Substitutions in a minibinder against a Medicago LisH-family protein

The site posed a problem of mixed chemistry: its helices offered nonpolar side chains interspersed with lysines, arginines and acids, so a binder had to cover greasy surface while accommodating nearby charges. The target was a putative transcription factor interactor and regulator of the LisH family from Medicago truncatula, and the binder had 64 residues in three helices. All structures and binding effects here are predictions, and none was measured.

Target sequence: MANNNSKEHVIFSVLQYLDDAGLKETVHTIERESGLYFDKEYFEDMILKGMWDEAEKYLSGFTKVEDNSHSTKIFFELRKQKYLEALVSNDRAKASNILMTDLIIFRSKSEALFKDLTHLLTIDNIRDHSLLSTYQDANSGRKNVMDEIKKVIKKNPKLDGKLNFPAIESQRLRRLLSERFHTYFLNLS

Starting binder: SEEEVRRELARIRRRIVRLASSGSDSNSEELQEAANEFLNLLKFGSDSSSSFTSIDSWSRVFDD

Here is the predicted structure of the unmutated complex.
Amino acid sequence: MANNNSKEHVIFSVLQYLDDAGLKETVHTIERESGLYFDKEYFEDMILKGMWDEAEKYLSGFTKVEDNSHSTKIFFELRKQKYLEALVSNDRAKASNILMTDLIIFRSKSEALFKDLTHLLTIDNIRDHSLLSTYQDANSGRKNVMDEIKKVIKKNPKLDGKLNFPAIESQRLRRLLSERFHTYFLNLS
Amino acid sequence: SEEEVRRELARIRRRIVRLASSGSDSNSEELQEAANEFLNLLKFGSDSSSSFTSIDSWSRVFDD
């Protein structure tokens, strides 16, 4: 318990150092694996860019689709938009895999919803279907997904309390290493 | 039995993926048939009416 707080403090110090050094991919990997800090702006940027697999992988470091209703909604919005983009781009192979592997779990929430999702797979001219009457393009769809997800991020008990990076002094990691290895100080520029 | 249903679901899932992957325009009727069989095995009713007017309403299913 006390050691858990000390370990978390070290991880935050490592995150700060790596971010200052510009190692962004490594920072986000540690965020996902540690589950200590959810970078909301990074997550939203992935949604706007349509990086669905990366967004879901990142989210999975913090919560599972079955954890609570807010988590369920976030995973649905990501997977639904990925599915619609595959359909609109006429990639039925990709769309069928998303339906059968990622969307099928939502049928327990609404059978009518899953029936609609399944029938969309069979439509030759998807843009003409009445369900897509308000769908404009991928970019507007992604913005709508982001707006829906923003409504639940702060409410989600798996994300609440992980949205703020703690205040940590500049150069903390370098200082801590120097204190522990004063005869073996690392040459950090 | 549950085992028979599971085997039939696996068969139909593979058929749907195969038909969707072929890219043939002539597969549209076969894909609809496979999709309907899939929904029937999941014990969806024969009622094909959609309860949603647009995809915008799907998000409401997951509200609270």
């Amino acid at each position: 318990m006390a050691n858990n707080n000390s370990k978390e403090h070290v991880i935050f110090s490592v995150l700060q150092y790596l971010d200052d050094a510009g190692l962004k991919e490594t920072v986000h990997t540690i965020e996902r694996e540690s589950g200590l800090y959810f970078d909301k702006e990074y997550f939203e940027d992935m949604i706007l860019k349509g990086m669905w697999d990366e967004a879901e992988k990142y989210l999975s470091g913090f919560t599972k689709v079955e954890d609570n209703s807010h988590s369920t909604k976030i995973f649905f919005e990501l997977r639904k938009q990925k599915y619609l983009e595959a359909l609109v781009s006429n990639d039925r192979a990709k769309a069928s895999n998303i339906l059968m592997t990622d969307l099928i779990i939502f049928r327990s929430k609404s059978e009518a919803l899953f029936k609609d999702l399944t029938h969309l797979l069979t439509i030759d001219n998807i843009r003409d279907h009445s369900l897509l009457s308000t769908y404009q393009d991928a970019n507007s769809g992604r913005k709508n997904v982001m707006d829906e997800i923003k409504k639940v991020i702060k409410k989600n008990p798996k994300l609440d309390g992980k949205l703020n990076f703690p205040a940590i002094e500049s150069q903390r990691l370098r200082r801590l290493l120097s204190e522990r290895f004063h005869t073996y100080f690392l040459n950090l520029s | 039995s549950e085992e028979e249903v599971r085997r039939e679901l696996a068969r139909i899932r593979r058929r749907i993926v195969r038909l969707a992957s072929s890219g043939s325009d002539s597969n549209s009727e076969e894909l609809q048939e496979a999709a309907n069989e899939f929904l029937n095995l999941l014990k969806f009713g024969s009622d094909s009416s959609s309860s949603f007017t647009s995809i915008d309403s799907w998000s409401r299913v997951f509200d609270d």

Each design was built on, and compared with, the best one so far, called the reference. Substitutions always refer to the binder.

1. I55R replaced a helix 3 isoleucine that packed against target Leu131 and Tyr135 and shared a backbone hydrogen bond with Leu131. The modelled interface deteriorated. The arginine found no steady partner, probably because a charged group suited this nonpolar patch poorly.

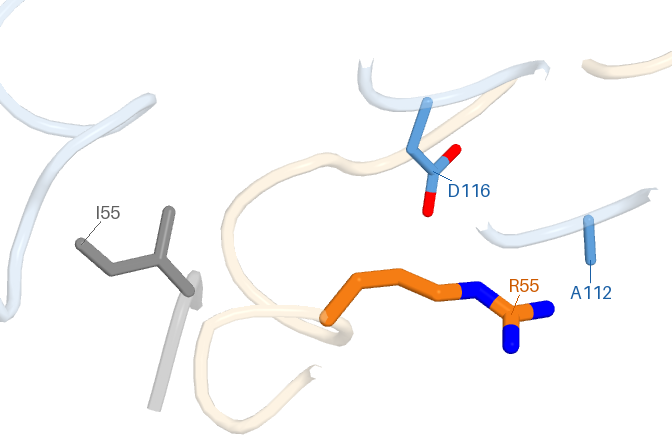
I55R near target Ala112 and Asp116, with the old binder overlaid on the new pose (old side chain gray, new orange, target blue). Throughout, dashed lines are the polar contacts of just the one model drawn; the text goes by what most predictions agree on, which may be fewer bonds.

2. D47E+F52L+T53E altered the loop before helix 3, where Asp47 had no steady contact, Phe52 lay against target Ala112 and Leu113, and Thr53 grazed the surface. Together they made the modelled interface deteriorate. The leucine gained a backbone hydrogen bond to target Asp116 but lost Ala112, and the glutamates made only glancing contact. Reduced nonpolar coverage may have contributed.

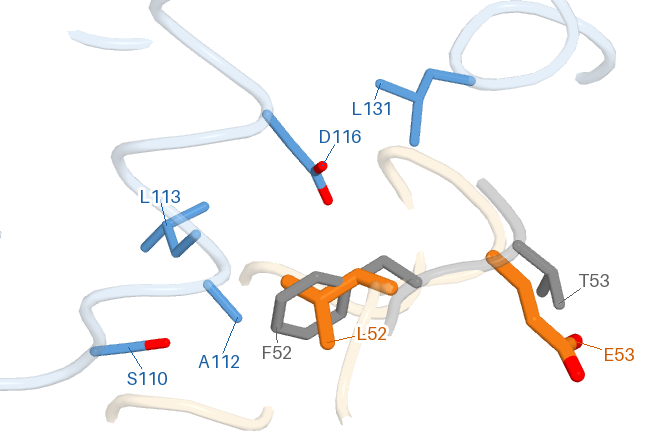
F52L and T53E near target Ala112, Leu113, Asp116 and Leu131.

3. T53L changed only the threonine, which brushed target Ser130, Leu131 and Ser133. The modelled interface was essentially unchanged. Leucine also just skimmed the target, suggesting a peripheral position.

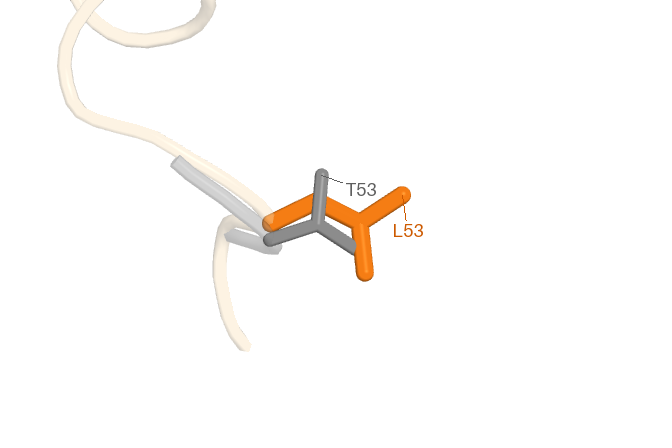
T53L, with no target residue close enough to draw.

4. V17A+L39K+F62Y touched all three helices. Val17 grazed target Ser96 and Asn97, Leu39 packed on Phe114, Lys115, Thr118 and His119, and Phe62 sat among Thr72, Lys73, Phe76, Phe106, Lys109 and Leu113. The modelled interface deteriorated. The alanine had no steady contact, the lysine kept only Thr118, and the tyrosine lost Leu113 while hydrogen-bonding to the Phe106 backbone. Lost packing was a plausible cause.

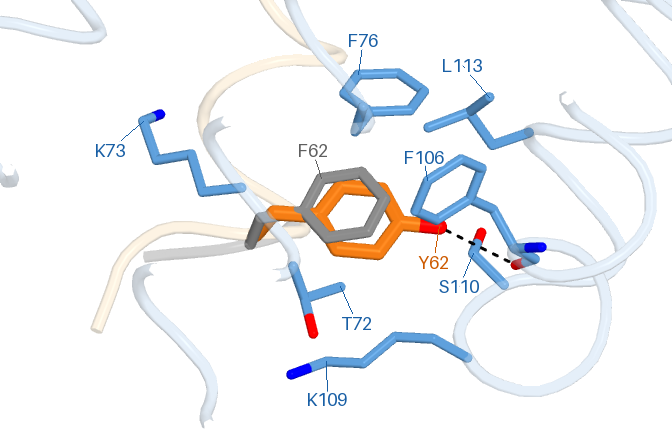
F62Y among target Thr72, Lys73, Phe76, Phe106, Lys109 and Leu113.

5. R13W+D56E+F62W replaced that same phenylalanine, an arginine lying on target Met100 and an aspartate hydrogen-bonded to target Thr134. Again the modelled interface deteriorated. The Met100 and Thr134 contacts survived, but binder Trp62 missed Leu113 and binder Ser59 lost its hydrogen bond to target Glu77. No single substitution could be blamed.

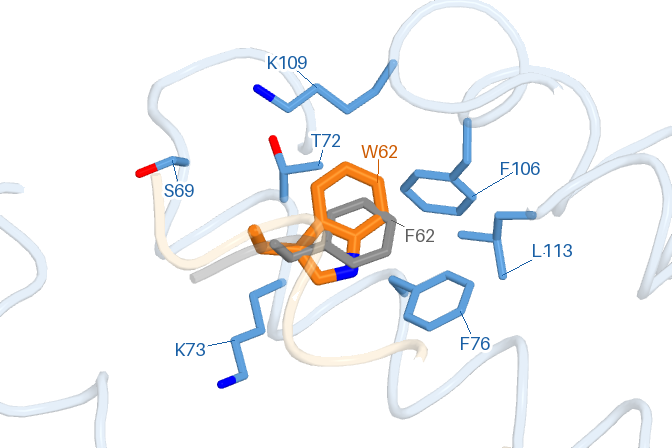
F62W with target Lys73, Phe76, Phe106 and Leu113.

6. L39K alone tested the helix 2 leucine that covered target Phe114, Lys115, Thr118 and His119. It was enough to make the modelled interface deteriorate. Only the Thr118 contact remained, probably because lysine was a poorer nonpolar partner and brought positive charge near Lys115.

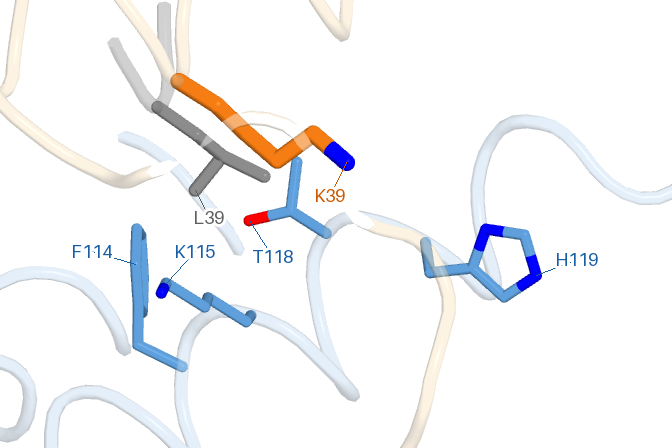
L39K beside target Phe114, Lys115, Thr118 and His119.

7. R13L exchanged the helix 1 arginine resting on target Met100 for a shorter, nonpolar residue. The modelled interface deteriorated sharply, and the binder could no longer be placed reliably. Arginine's reach or polar tip may have mattered, though its contact with Met100 hardly explained so large an effect.

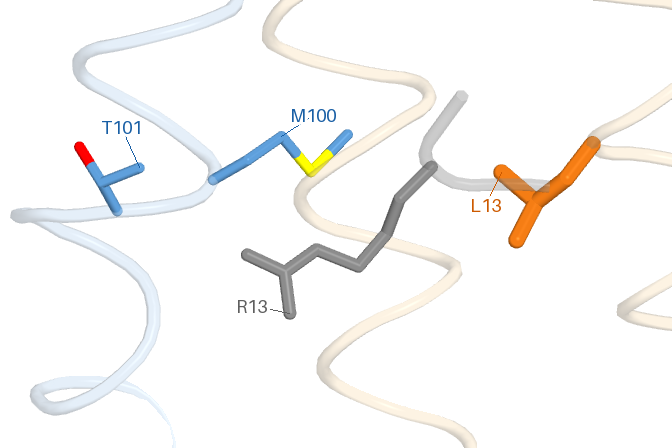
R13L near target Met100 and Thr101, with the variant overlaid on the earlier pose.

8. S21I enlarged a helix 1 serine that scarcely reached target Ala93. The modelled interface held steady. Isoleucine did pack on Ala93, but this small contact apparently added little, and the starting binder remained the reference.

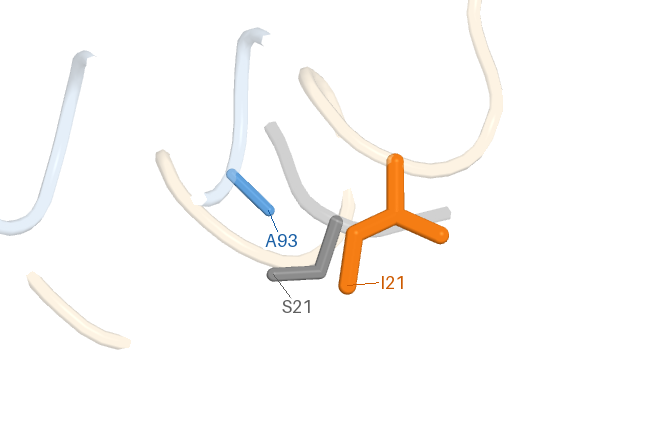
S21I beside target Ala93.

9. V5R+L39I+I55M changed a valine with no steady contact, the leucine over target Phe114 and Thr118, and the isoleucine against target Leu131 and Tyr135. The modelled interface improved, and this design became the reference. Methionine kept the old contacts and also reached target Leu84 and Leu132. Binder Ile39 held Lys115, Thr118 and His119 but not Phe114, while Arg5 had no steady partner. Elsewhere, binder Ser28 gained a hydrogen bond to target Arg92. The longer, flexible methionine may have filled its patch better, but the credit belonged to the three substitutions jointly.

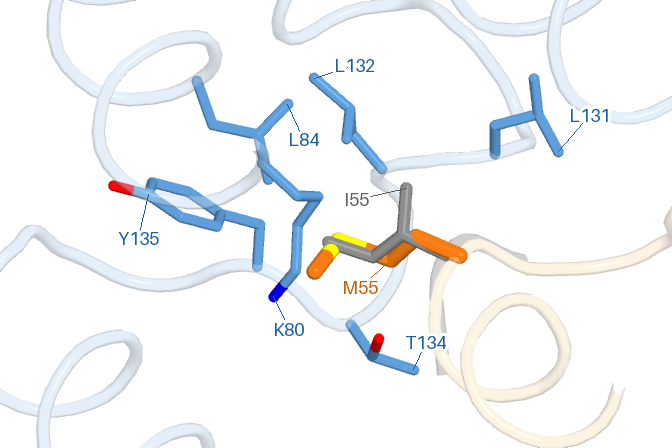
I55M among target Leu84, Leu131, Leu132 and Tyr135.

10. S28R replaced the helix 2 serine now hydrogen-bonded to target Arg92. The modelled interface deteriorated greatly. The arginine formed a salt bridge with target Asp124, but the bond to Arg92 was gone, and binder Gln32 lost its packing on Arg92 and its bond to the Thr122 backbone. The large, positive side chain probably disturbed this polar cluster.

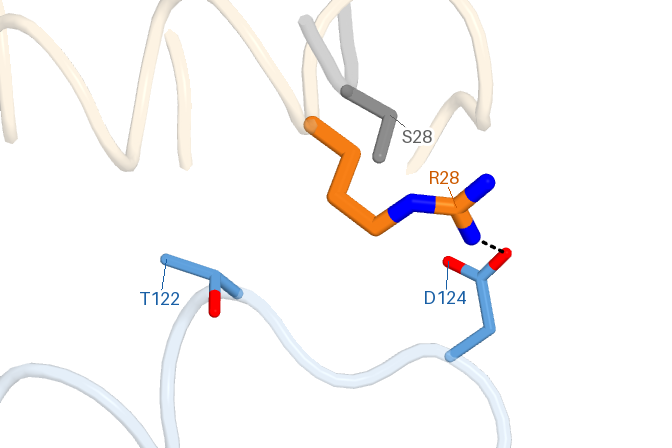
S28R near target Thr122 and Asp124, with the old binder overlaid on the new pose.

11. G23A+L42I+F52I changed three loop residues. Gly23 grazed target Ala93, Leu42 packed on Phe114 and Lys115, and Phe52 covered Ala112 and Leu113, with a backbone hydrogen bond to Asp116. A large deterioration of the modelled interface followed. The alanine had no steady contact, Ile42 traded Lys115 for Arg107, and Ile52 kept only Leu113. Binder Met55 also lost packing on Leu131 and Leu132. All three substitutions restrict the backbone, which may have strained the loops.

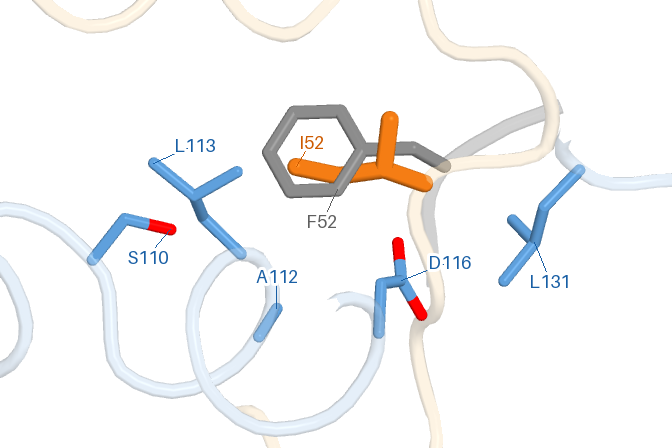
F52I near target Ala112, Leu113 and Asp116.

12. F44L shortened a loop residue lying against target Glu111 and Lys115. The modelled interface deteriorated. Leucine kept both partners, so its own contacts did not explain the result, although binder Ala20 shifted and Ser28 lost its bond to target Arg92.

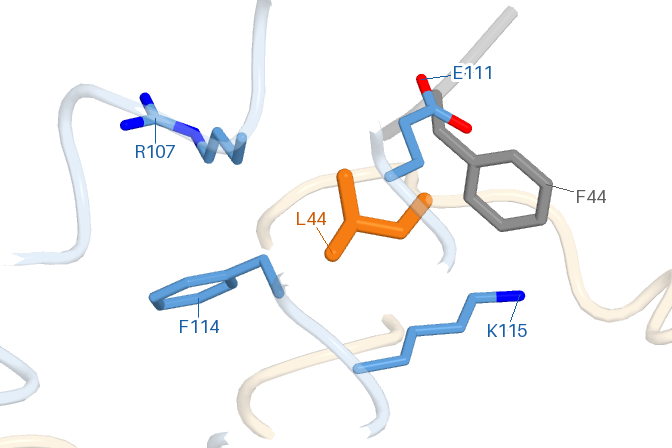
F44L near target Glu111, Phe114 and Lys115, with the old binder overlaid on the new pose.

13. F62W, now alone, enlarged the ring lodged among target Phe76, Phe106, Leu113 and their neighbours. The modelled interface stayed about the same. Tryptophan kept every partner except Leu113, suggesting that the pocket tolerated a larger aromatic without rewarding it.

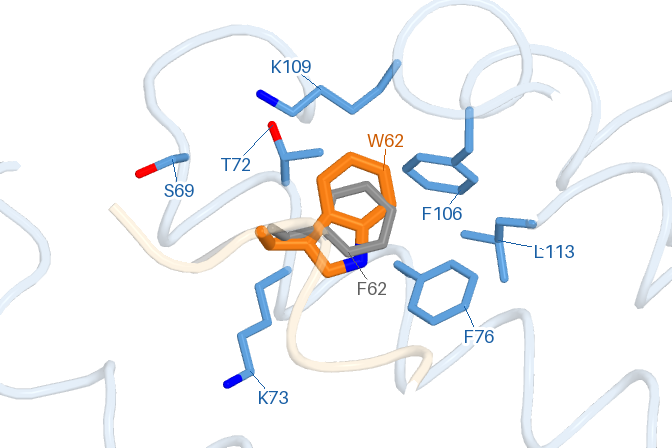
F62W among target Thr72, Lys73, Phe76, Phe106, Lys109 and Leu113.

14. F38Y added a hydroxyl to the helix 2 ring packed on target Met100 and Phe114. The modelled interface improved, and the substitution joined V5R+L39I+I55M in the reference. Tyrosine preserved both contacts and hydrogen-bonded to target Arg107. It probably suited this spot because the ring covered nonpolar surface while the hydroxyl met a charged neighbour.

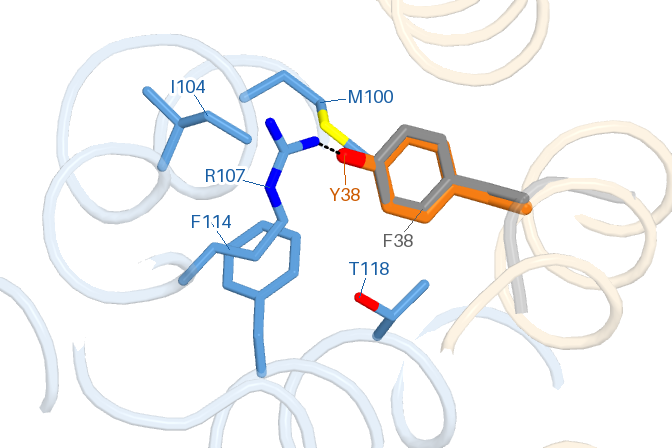
F38Y with target Met100, Arg107 and Phe114.

15. A20W+S28D+F52N replaced an alanine set against target Ala93, Ser96 and Asn97, the serine bonded to Arg92, and the phenylalanine on Ala112 and Leu113. The modelled interface deteriorated severely, leaving no trustworthy placement of the binder. Crowding by tryptophan and the loss of a nonpolar ring were plausible causes, but could not be separated from the effect of the aspartate.

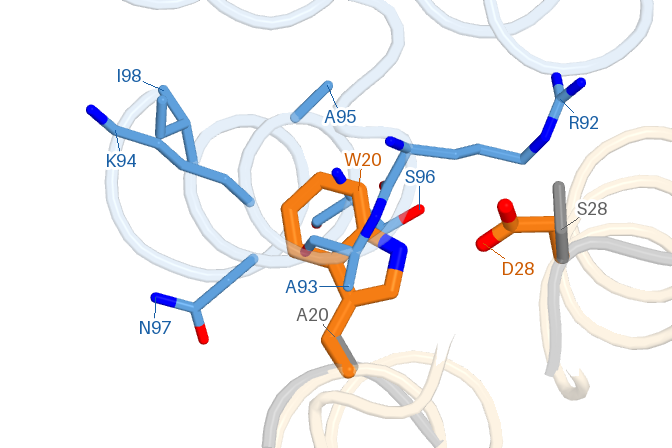
A20W and S28D near target Arg92, Ala93, Ser96 and Asn97, with the variant overlaid on the earlier pose.

16. K43D+F44E+M55I changed a lysine that packed and made a backbone hydrogen bond with target Glu111, a phenylalanine on Lys115, and the methionine against Leu84, Leu132 and Tyr135. The modelled interface deteriorated markedly and the binder shifted. Neither acid held a steady contact, perhaps through repulsion by Glu111, and isoleucine packed on Leu131 and Tyr135 without reaching Leu84 or Leu132. A salt bridge that binder Arg5 made with Glu111 in the reference also disappeared.

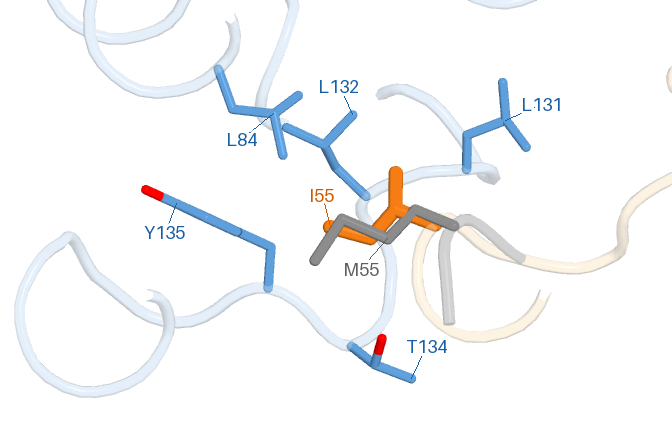
M55I among target Leu84, Leu131, Leu132 and Tyr135.

17. S28R again replaced the serine bonded to target Arg92, this time with binder Tyr38 present. The modelled interface deteriorated. The arginine paired with target Asp124 but lay against the like-charged Arg92, and binder Leu31 lost Arg92, Ala93 and Ser96. As before, the salt bridge apparently failed to offset the disturbance around it.

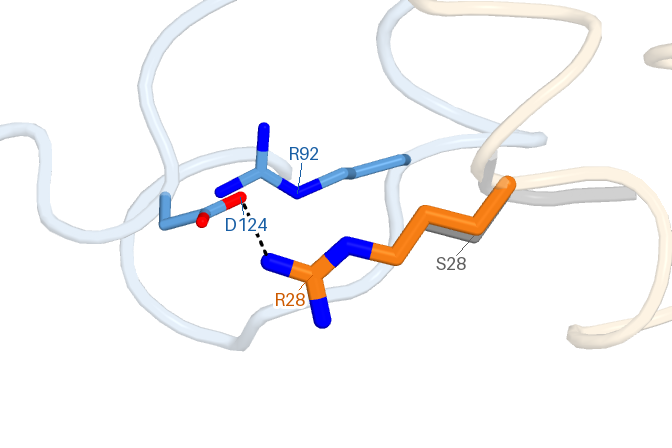
S28R with target Arg92 and Asp124.

18. R13F+Y38F+I39L reverted the tyrosine bonded to target Arg107 and the isoleucine on Lys115, Thr118 and His119. It also replaced Arg13, which now packed on target Met100 and Ile104 and hydrogen-bonded to the Met100 backbone. The modelled interface deteriorated steeply. Leucine regained Phe114 and both rings lay on Met100, but the two hydrogen bonds and the Ile104 contact vanished. Losing Tyr38 probably accounted for part of the decline, given design 14.

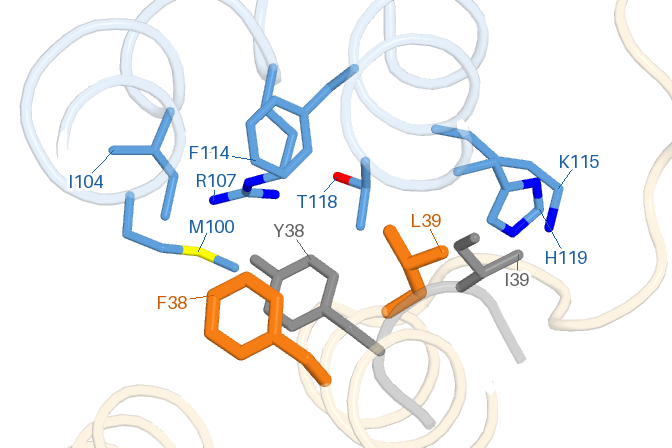
I39L and Y38F near target Met100, Arg107, Phe114 and Thr118.

The best binder overall was design 14, carrying V5R+F38Y+L39I+I55M. Its modelled interface was confidently predicted and greatly improved over the start.

Final binder: SEEERRRELARIRRRIVRLASSGSDSNSEELQEAANEYINLLKFGSDSSSSFTSMDSWSRVFDD

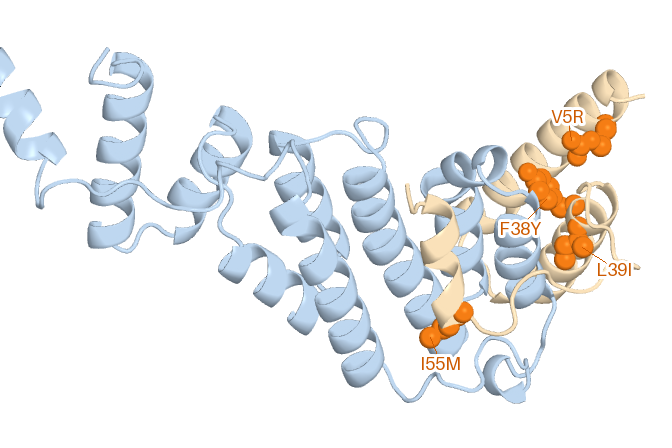
The whole final complex, with the target pale blue, the binder pale orange and the substituted side chains as orange spheres.

The predictions favored nonpolar coverage with well-placed polar groups at its edges. Binder position 38 did best with tyrosine, covering target Met100 and Phe114 while bonding to Arg107. Positions 39 and 55 suited uncharged, hydrophobic residues, with isoleucine and methionine preferred as part of a combination that included Arg5. Position 62 accepted phenylalanine or tryptophan against target Phe76 and Phe106, beside binder Trp58, which packed on Phe76, Leu113 and Leu117 and was never varied. The models also favored keeping binder Arg13 over target Met100, the small Ser28 beside target Arg92, and binder Phe44. Binder Ala20 and Phe52 looked worth keeping too, although they were changed only in combinations, whereas positions 21 and 53 seemed indifferent to the swaps tried alone. The predictions argued against positive charge at binder positions 28, 39 and 55, against nonpolar replacements for Arg13, and, less certainly, against acids facing target Glu111.